The surface this nanobody covers is largely a helix near the target's N-terminus, where hydrophobic side chains lie between basic ones, together with the loop that follows it and a stretch near the C-terminus. The target is the helix-turn-helix domain of an XRE-family DNA-binding transcriptional regulator from Sphingobacteriaceae.

Target sequence: MKIGHRLKIIRVLRKIEPIVMAEKLSISESTYRRYERNESEPTLSILYKIAEVFEIKIADLLDDEMNISLPCLLVGKKT

Starting nanobody: QVQLQESGGGLVQPGGSLRLSCAASGSTISDYWVGWYRQDPGKGRELVALILTDGETLYAGSVKGRFTISRDNAKNTVYLEMSSLKPEDTAVYYCNAIDDTPYGRGDSFWGQGTQVTVSS

In silico complex, binder last:
């Protein structure tokens, strides 16, 4: 799975808008969405920031296997 | 807007099999990401399987190789085929349709849930 696809899956499952990701990363929304579409590659520095936003290890972000039991993938609100 | 109804839960012995159904109305289910979640009392919902709009599937490690998510577009229904069931799979199972838009956060629509109990 390409990294941009993985970023999109995790972001959507955590209910984060692309503009919110861009704000947290101090980049434009257009730049962030290009990462998700695999039209540009994020730097290692940006990947570490993304991992921090998702509250996961960068190794889990880069892993080809999806671990959907990560805390960010547990959607718990009944209300 | 999409409405979801789960069915197929029940009581089953360890090692048994069940098929859960998530029937959609009001919208075309193939336009959504669909996930199956499960929940123990007093805890959050754990995502166990996900099918994307392009048909790609993802599984939690705890169910990989035992559960299969699939979609039947003609019946507007998503399934979770569960095999080799264990007592720890006991939970209420929910289906969730996720509206994947380029600018959105993935708004969710939930079914009411179906109980799965694995006990001797």
């Amino acid at each position: 799975m390409k990294i941009g696809h993985r970023l999109k899956i995790i972001r959507v499952l955590r209910k984060i808008e692309p503009i919110v990701m861009a704000e947290k990363l101090s980049i434009s929304e257009s730049t962030y969405r290009r990462y998700e579409r695999n039209e540009s590659e994020p730097t290692l520095s940006i990947l570490y920031k993304i991992a921090e936003v998702f509250e996961i290890k960068i190794a889990d972000l880069l892993d080809d296997e999806m671990n959907i039991s990560l805390p960010c993938l547990l959607v718990g609100k009944k209300t | 807007q999409v409405q979801l109804q789960e069915s197929g839960g029940g009581l089953v012995q360890p090692g048994g099999s069940l098929r859960l159904s998530c029937a959609a109305s009001g919208s075309t289910i193939s336009d959504y990401w669909v996930g199956w979640y499960r929940q123990d009392p007093g805890k959050g919902r754990e995502l166990v399987a996900l099918i994307l709009t392009d048909g790609e599937t993802l599984y939690a490690g705890s169910v990989k190789g035992r559960f299969t998510i699939s979609r039947d577009n003609a019946k507007n229904t998503v399934y979770l085929e569960m095999s080799s069931l264990k007592p720890e799979d006991t939970a209420v199972y929910y289906c969730n349709a996720i509206d994947d838009t380029p600018y959105g956060r993935g708004d969710s629509f939930w079914g009411q849930g179906t109980q799965v109990t694995v006990s001797s």

Residues are numbered sequentially along each chain, without an antibody numbering scheme. Every structure and binding effect described here is computed, and none has been measured.

At the outset, the binder's W33, L47, L50, L52 and L58 meet a patch that includes the target's I9, V12, L13, M66 and I68, while CDR3 reaches the target's K8, R11, K15 and R33. Each variant is built on the current lead, initially the starting nanobody, and compared with it.

## G104N and S108L

What happens when CDR3 takes G104N and S108L? The modelled interface deteriorates. G104 made a backbone hydrogen bond to the target's R11, and S108 a hydrogen bond to the target's K15. Neither replacement keeps a steady contact, and the pose shifts. Leucine cannot hydrogen-bond through its side chain, but either mutation could be responsible.

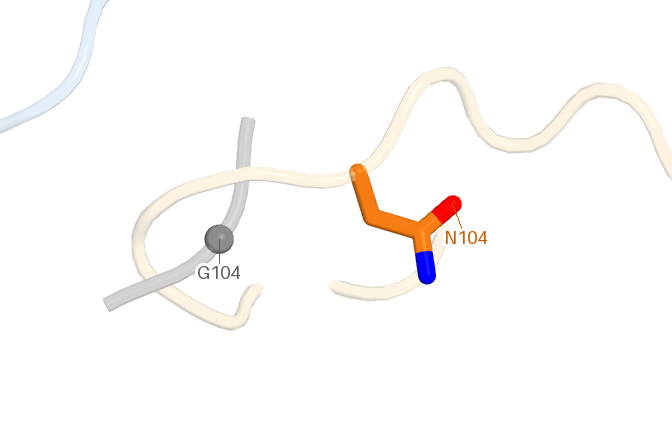
G104N, with the old binder laid onto the new pose, the old side chain gray and the new one orange; target residues, blue in these close-ups, are too distant to be drawn here. Here and below, any dashes link polar atoms that lie close in one sampled model; some don't hold up in repeat predictions, and the text doesn't count them.

## N96E and Y103F

How do N96E and Y103F in CDR3 compare? They score about level with the current lead and are not kept. E96 forms a new salt bridge with the target's K15, while the binder's G106 loses its backbone bond to that lysine. Lacking the tyrosine hydroxyl, F103 gives up a hydrogen bond to the target's R33. Gain and loss may cancel.

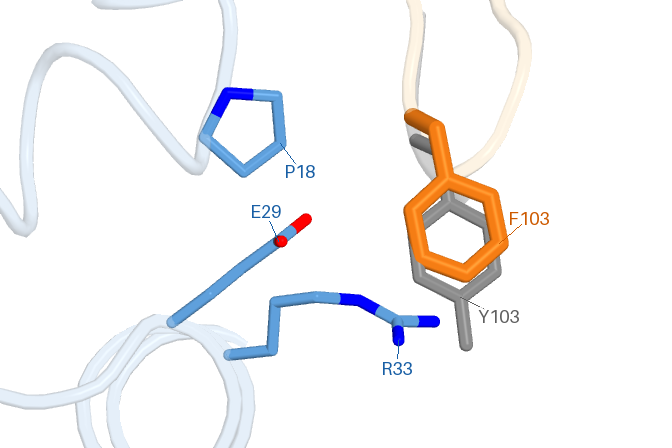
Y103F beside the target's P18, E29 and R33.

## D54S and G106I

What follows from D54S in CDR2 with G106I in CDR3? Predicted binding is stronger, and this variant becomes the current lead. I106 trades glycine's backbone bond to the target's K15 for side-chain contact with the target's V12 and K15. The pose shifts, bringing the binder's D100 against V12 too. Position 54 has no steady contact either way, so added hydrophobic burial at 106 is a plausible explanation, though it is not isolated.

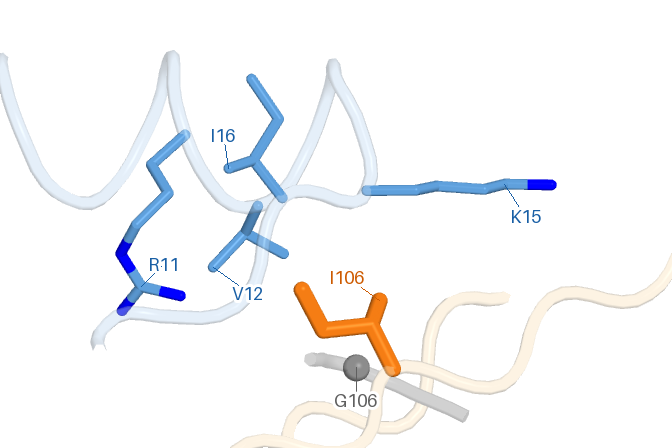
G106I with the target's R11, V12, K15 and I16.

## W33D

What does W33D do in CDR1? The variant scores far below the current lead, and the model cannot place it reliably on the target. The tryptophan lay against the target's I9 and V12. A small, charged aspartate is a poor cover for such side chains, which suggests that the broad ring anchors the interface.

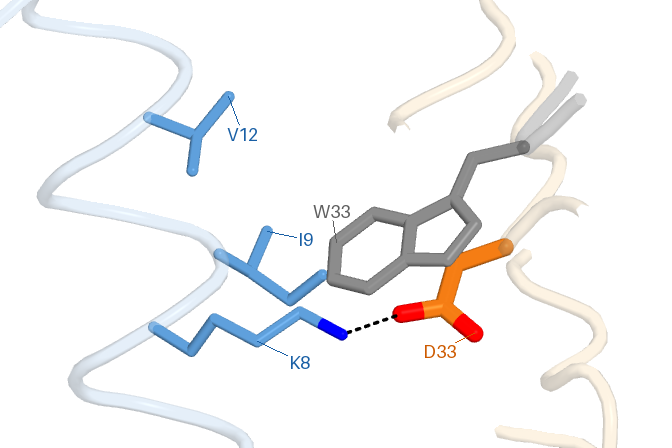
W33D with the target's K8, I9 and V12.

## L50M and S108T

How does the binder fare with L50M in CDR2 and S108T in CDR3? It is less likely to bind, by the model. Methionine meets the target's L13, as leucine did. Threonine still touches the target's K15 but, despite its hydroxyl, loses serine's hydrogen bond. That loss may matter, as may the more flexible side chain at 50.

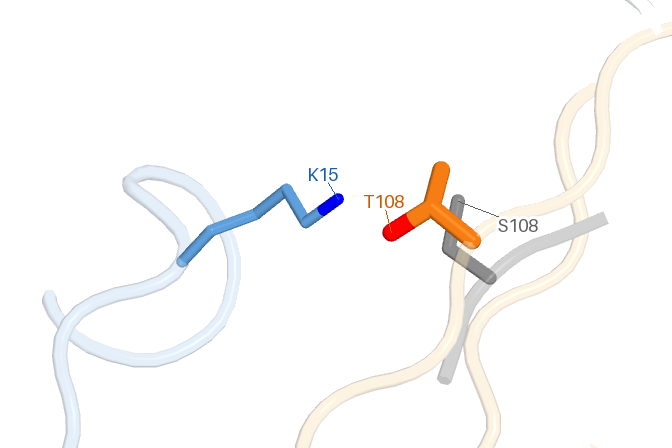
S108T beside the target's K15.

## L58P and S108Y

What comes of L58P in CDR2 together with S108Y in CDR3? Predicted binding is much weaker. L58 rested against the target's M1, I9 and M66, and proline holds none of these contacts. Y108 hydrogen-bonds to the backbone of the target's V12 and L13 in place of K15. The new bonds apparently cannot offset the losses, and proline may also disturb its own strand.

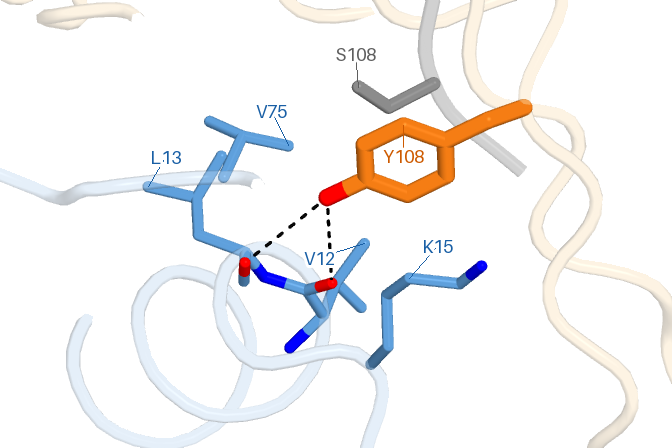
S108Y with the target's V12, L13, K15 and V75.

## E56N and D100Y

What if CDR2 takes E56N and CDR3 takes D100Y? The variant scores below the current lead. N56 drops glutamate's hydrogen bond to the target's H5. Y100 touches the target's K8 and V12, but a hydrogen bond replaces aspartate's salt bridge to K8. Both mutations remove negative charge facing a basic helix, a possible shared cause.

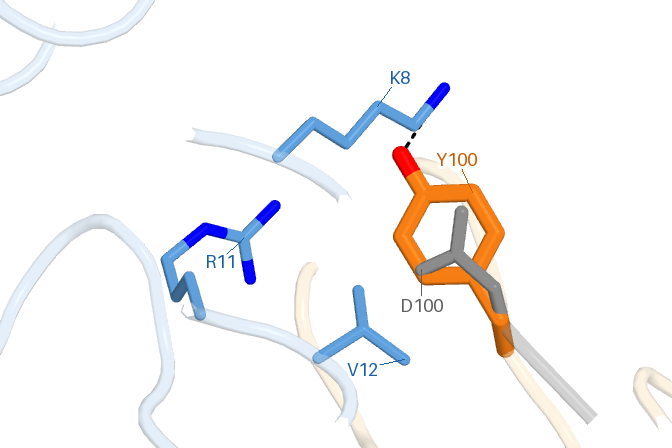
D100Y with the target's K8, R11 and V12.

## L52R and G104L

Where do L52R in CDR2 and G104L in CDR3 take the design? The modelled interface deteriorates sharply. L52 only grazed the target's H5 and I9, whereas arginine hydrogen-bonds to H5. L104 loses glycine's faint contacts with the target's E17, P18 and R33. As the pose shifts, the binder's W33 leaves the target's V12, and its L47 and L50 leave the target's L13, probably a high price for the new bond.

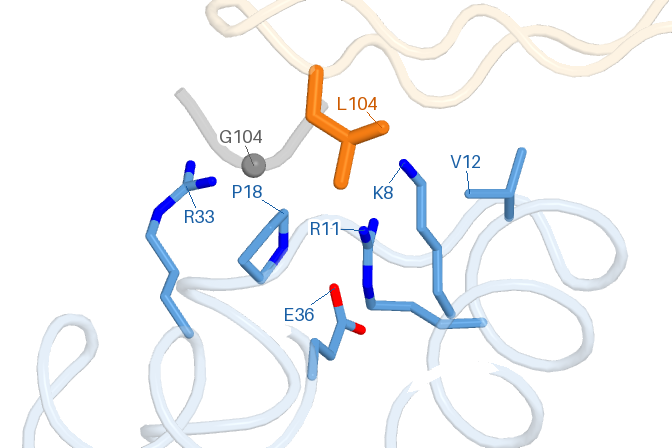
G104L, with the old binder laid onto the new pose, near the target's K8, R11, V12, P18, R33 and E36.

## L58R and R105W

What is the effect of L58R in CDR2 with R105W in CDR3? Predicted binding is weaker. R58 keeps the target's M1 but loses its I9 and M66, hydrophobic neighbours ill suited to a charge. W105 lies against the target's E17, which arginine hardly reached, and makes a backbone bond to the target's R11. The pose shifts, again breaking the binder's W33, L47 and L50 contacts with the target's V12 and L13, which may outweigh those gains.

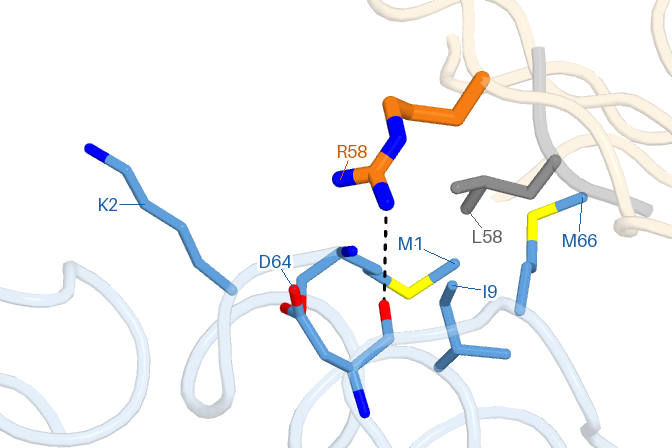
L58R with the target's M1, K2, I9, D64 and M66.

## L58W

How does L58W fare alone in CDR2? It scores below the current lead. Tryptophan retains the target's I9 and M66, gives up M1 and reaches S69 and L70. The contacts do not explain the decline, though the bulky ring may fit less comfortably than leucine.

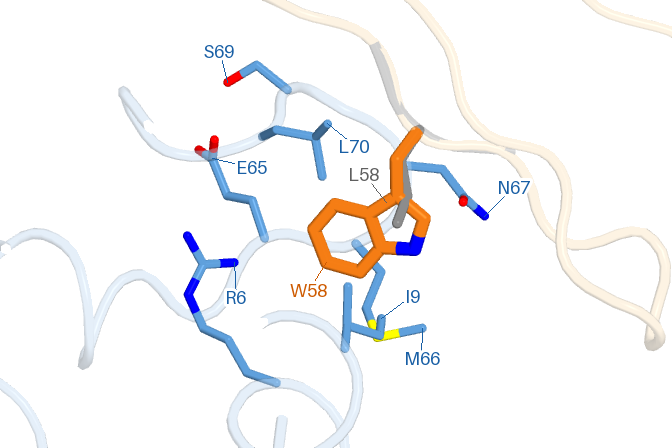
L58W, with the old binder laid onto the new pose, near the target's I9, M66, S69 and L70.

## Y103S and S108D

What do Y103S and S108D bring to CDR3? The modelled interface improves, and both are carried forward in a new lead. Position 103 only brushes the target's R33, before and after. D108 stays against the target's K15 and turns serine's hydrogen bond into a salt bridge. Charge pairing is the likelier source of the gain, although removing the tyrosine may contribute.

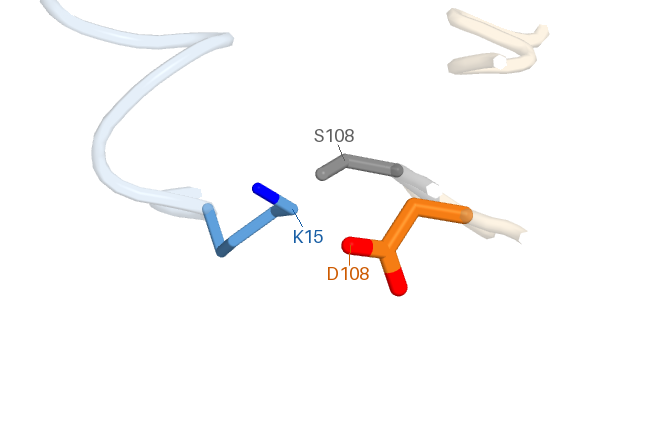
S108D beside the target's K15.

## L58I

What changes with L58I in CDR2? The variant is more likely to bind, by the model, and becomes the current lead. Leucine touched the target's I9 and M66, while isoleucine touches its M66 and I68. The binder's framework residue A60 now meets I68 as well. With proline, arginine and tryptophan all appearing in lower-scoring variants, this site seems to suit a medium-sized aliphatic side chain, and isoleucine's branching may seat it better.

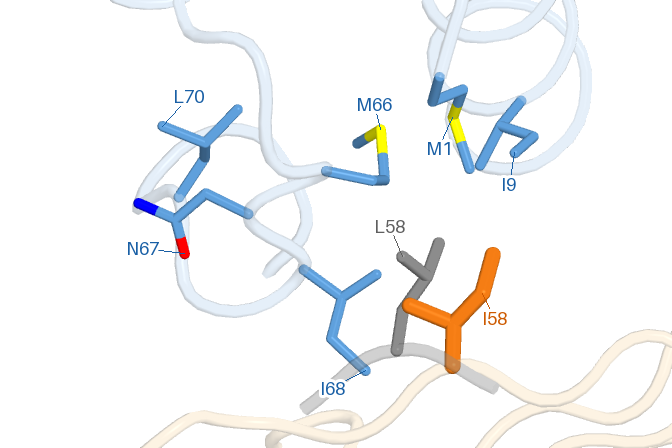
L58I with the target's M1, I9, M66, N67, I68 and L70.

## G104S and D108E

How does CDR3 respond to G104S and D108E? Predicted binding is far weaker. S104 makes firmer contact with the target's E17 than glycine did, and E108 preserves the salt bridge to the target's K15. Elsewhere, the binder's R45 and W110 lose the target's V75, and its S103 loses a backbone bond to the target's R33. The loop may need glycine's flexibility or aspartate's shorter reach; this pair cannot tell them apart.

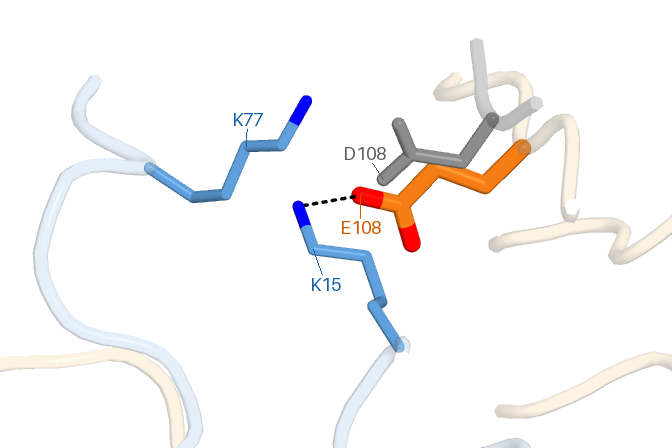
D108E with the target's K15 and K77.

## L50F

What does L50F do in CDR2? The modelled interface deteriorates. Phenylalanine contacts the target's L13 as leucine did, and the binder's Y37 gains contacts with the target's L13 and K15. However, the binder's L47 and A60 lose the target's I68, and its D100 loses the target's V12. The ring seems to alter the fit of its neighbours.

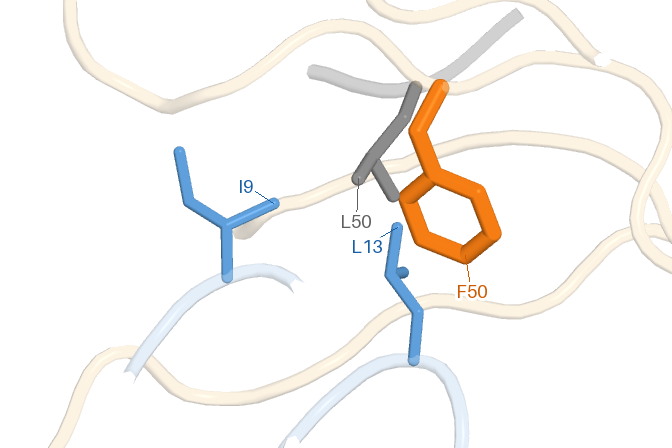
L50F with the target's I9 and L13.

## L50T and Y59F

How do L50T and Y59F in CDR2 compare? Together they score below the current lead. T50 still touches the target's L13. F59 forms backbone hydrogen bonds with the target's I68 and L70, where tyrosine only skimmed I68. Yet the binder's L47 loses the target's L13 and I68, and its W33 loses the target's K8. The new backbone pairing may come at the expense of hydrophobic fit.

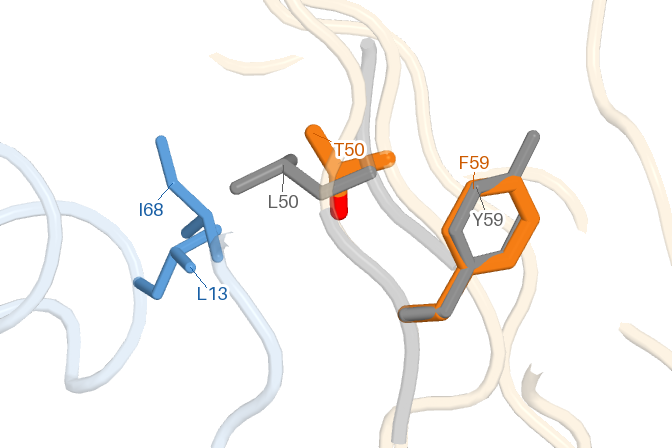
Y59F and L50T, with the old binder laid onto the new pose, near the target's L13 and I68.

## D100S and I106L

What happens with D100S and I106L in CDR3? The binder is much less likely to bind, by the model. S100 forfeits the salt bridge to the target's K8 and scarcely reaches its V12. L106 keeps the target's V12 and K15 and adds I16 and E17. The pose shifts, and the binder's P102 and S103 lose their backbone bonds to the target's R33. The missing charge and the altered branching are both plausible causes.

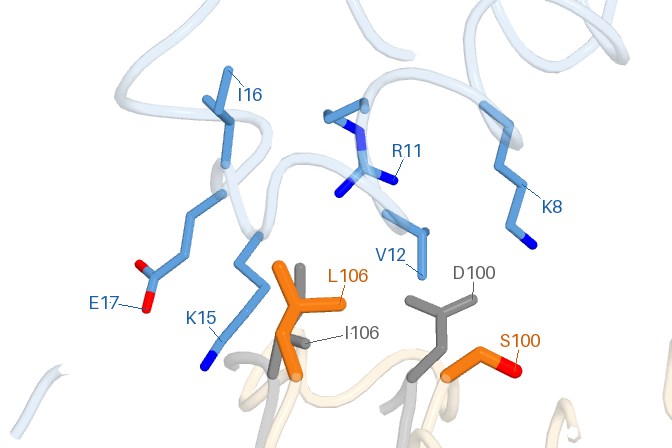
I106L and D100S with the target's K8, R11, V12, K15, I16 and E17.

## I106Y

What does I106Y do by itself in CDR3? Predicted binding is much weaker. Tyrosine retains the target's V12 and K15, reaches its E17 and hydrogen-bonds to its R11. But the pose shifts: the binder's Y37 and R45 move from the target's V75 to its L70, and the binder's W33 loses the target's K8. The ring appears too large for the arrangement that isoleucine supports.

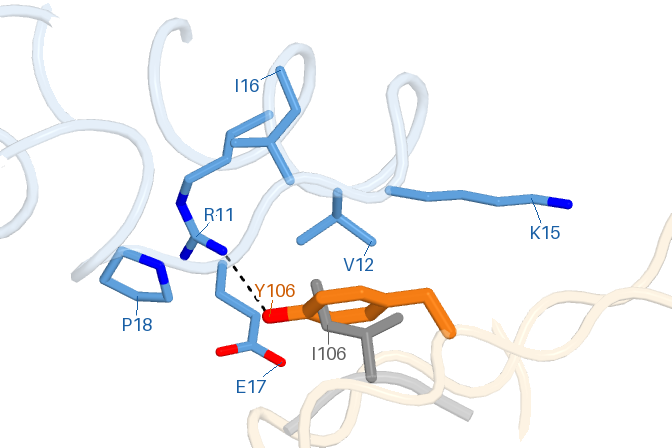
I106Y with the target's R11, V12, K15, I16, E17 and P18.

## W33V and Y59V

What results from W33V in CDR1 with Y59V in CDR2? The variant scores far below the current lead, and no dependable docked arrangement emerges. W33 spanned the target's K8, I9 and V12, while Y59 had only slight contact with the target's I68. Given the outcome of W33D, losing the tryptophan is the likelier cause, suggesting that hydrophobicity without size is insufficient here.

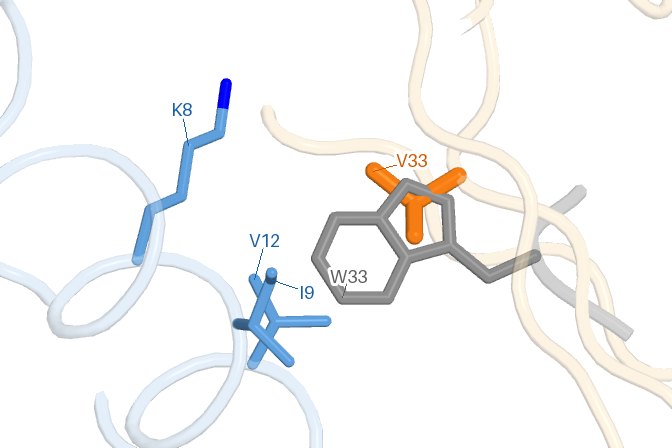
W33V with the target's K8, I9 and V12.

## What this target wants

The best design overall carries D54S, L58I, Y103S, G106I and S108D. It scores far above the starting nanobody, and its interface is predicted with confidence.

Final nanobody: QVQLQESGGGLVQPGGSLRLSCAASGSTISDYWVGWYRQDPGKGRELVALILTSGETIYAGSVKGRFTISRDNAKNTVYLEMSSLKPEDTAVYYCNAIDDTPSGRIDDFWGQGTQVTVSS

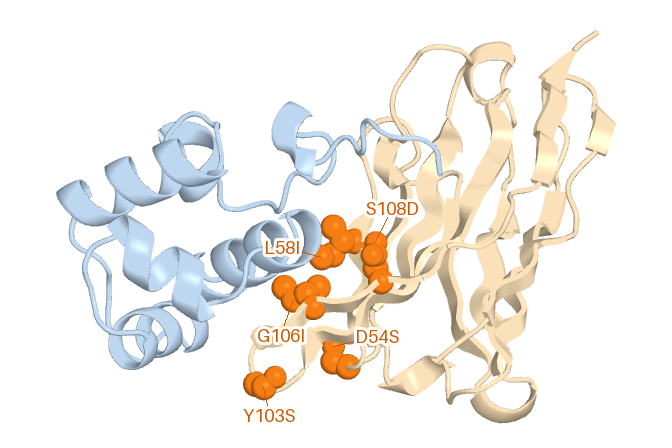
The whole final complex, with the target pale blue, the binder pale orange and the side chains that differ from the start as orange spheres.

The predictions favor a closely fitted hydrophobic centre. The binder's W33 provides a broad ring over the target's K8, I9 and V12, and its L47 and L50 cover the target's L13. Compact, branched isoleucines suit binder position 58, against the target's M66 and I68, and position 106, against the target's V12 and K15.

Around that centre, the model favors acidic side chains facing the target's basic ones: D100 with the target's K8, D108 with its K15, and E56 with its H5, although these were only changed alongside other mutations. The binder's Y37, R45 and W110 hold the target's V75, and the backbone of its P102 and S103 bonds to the target's R33.

The predictions argue against shrinking the binder's W33 or putting aromatic rings at 50, 58 or 106. More tentatively, they discourage proline or arginine at 58 and any replacement of G104, since every variant with those changes scores lower but carries another mutation too. A new contact seldom pays in the model if it displaces those already holding the interface together.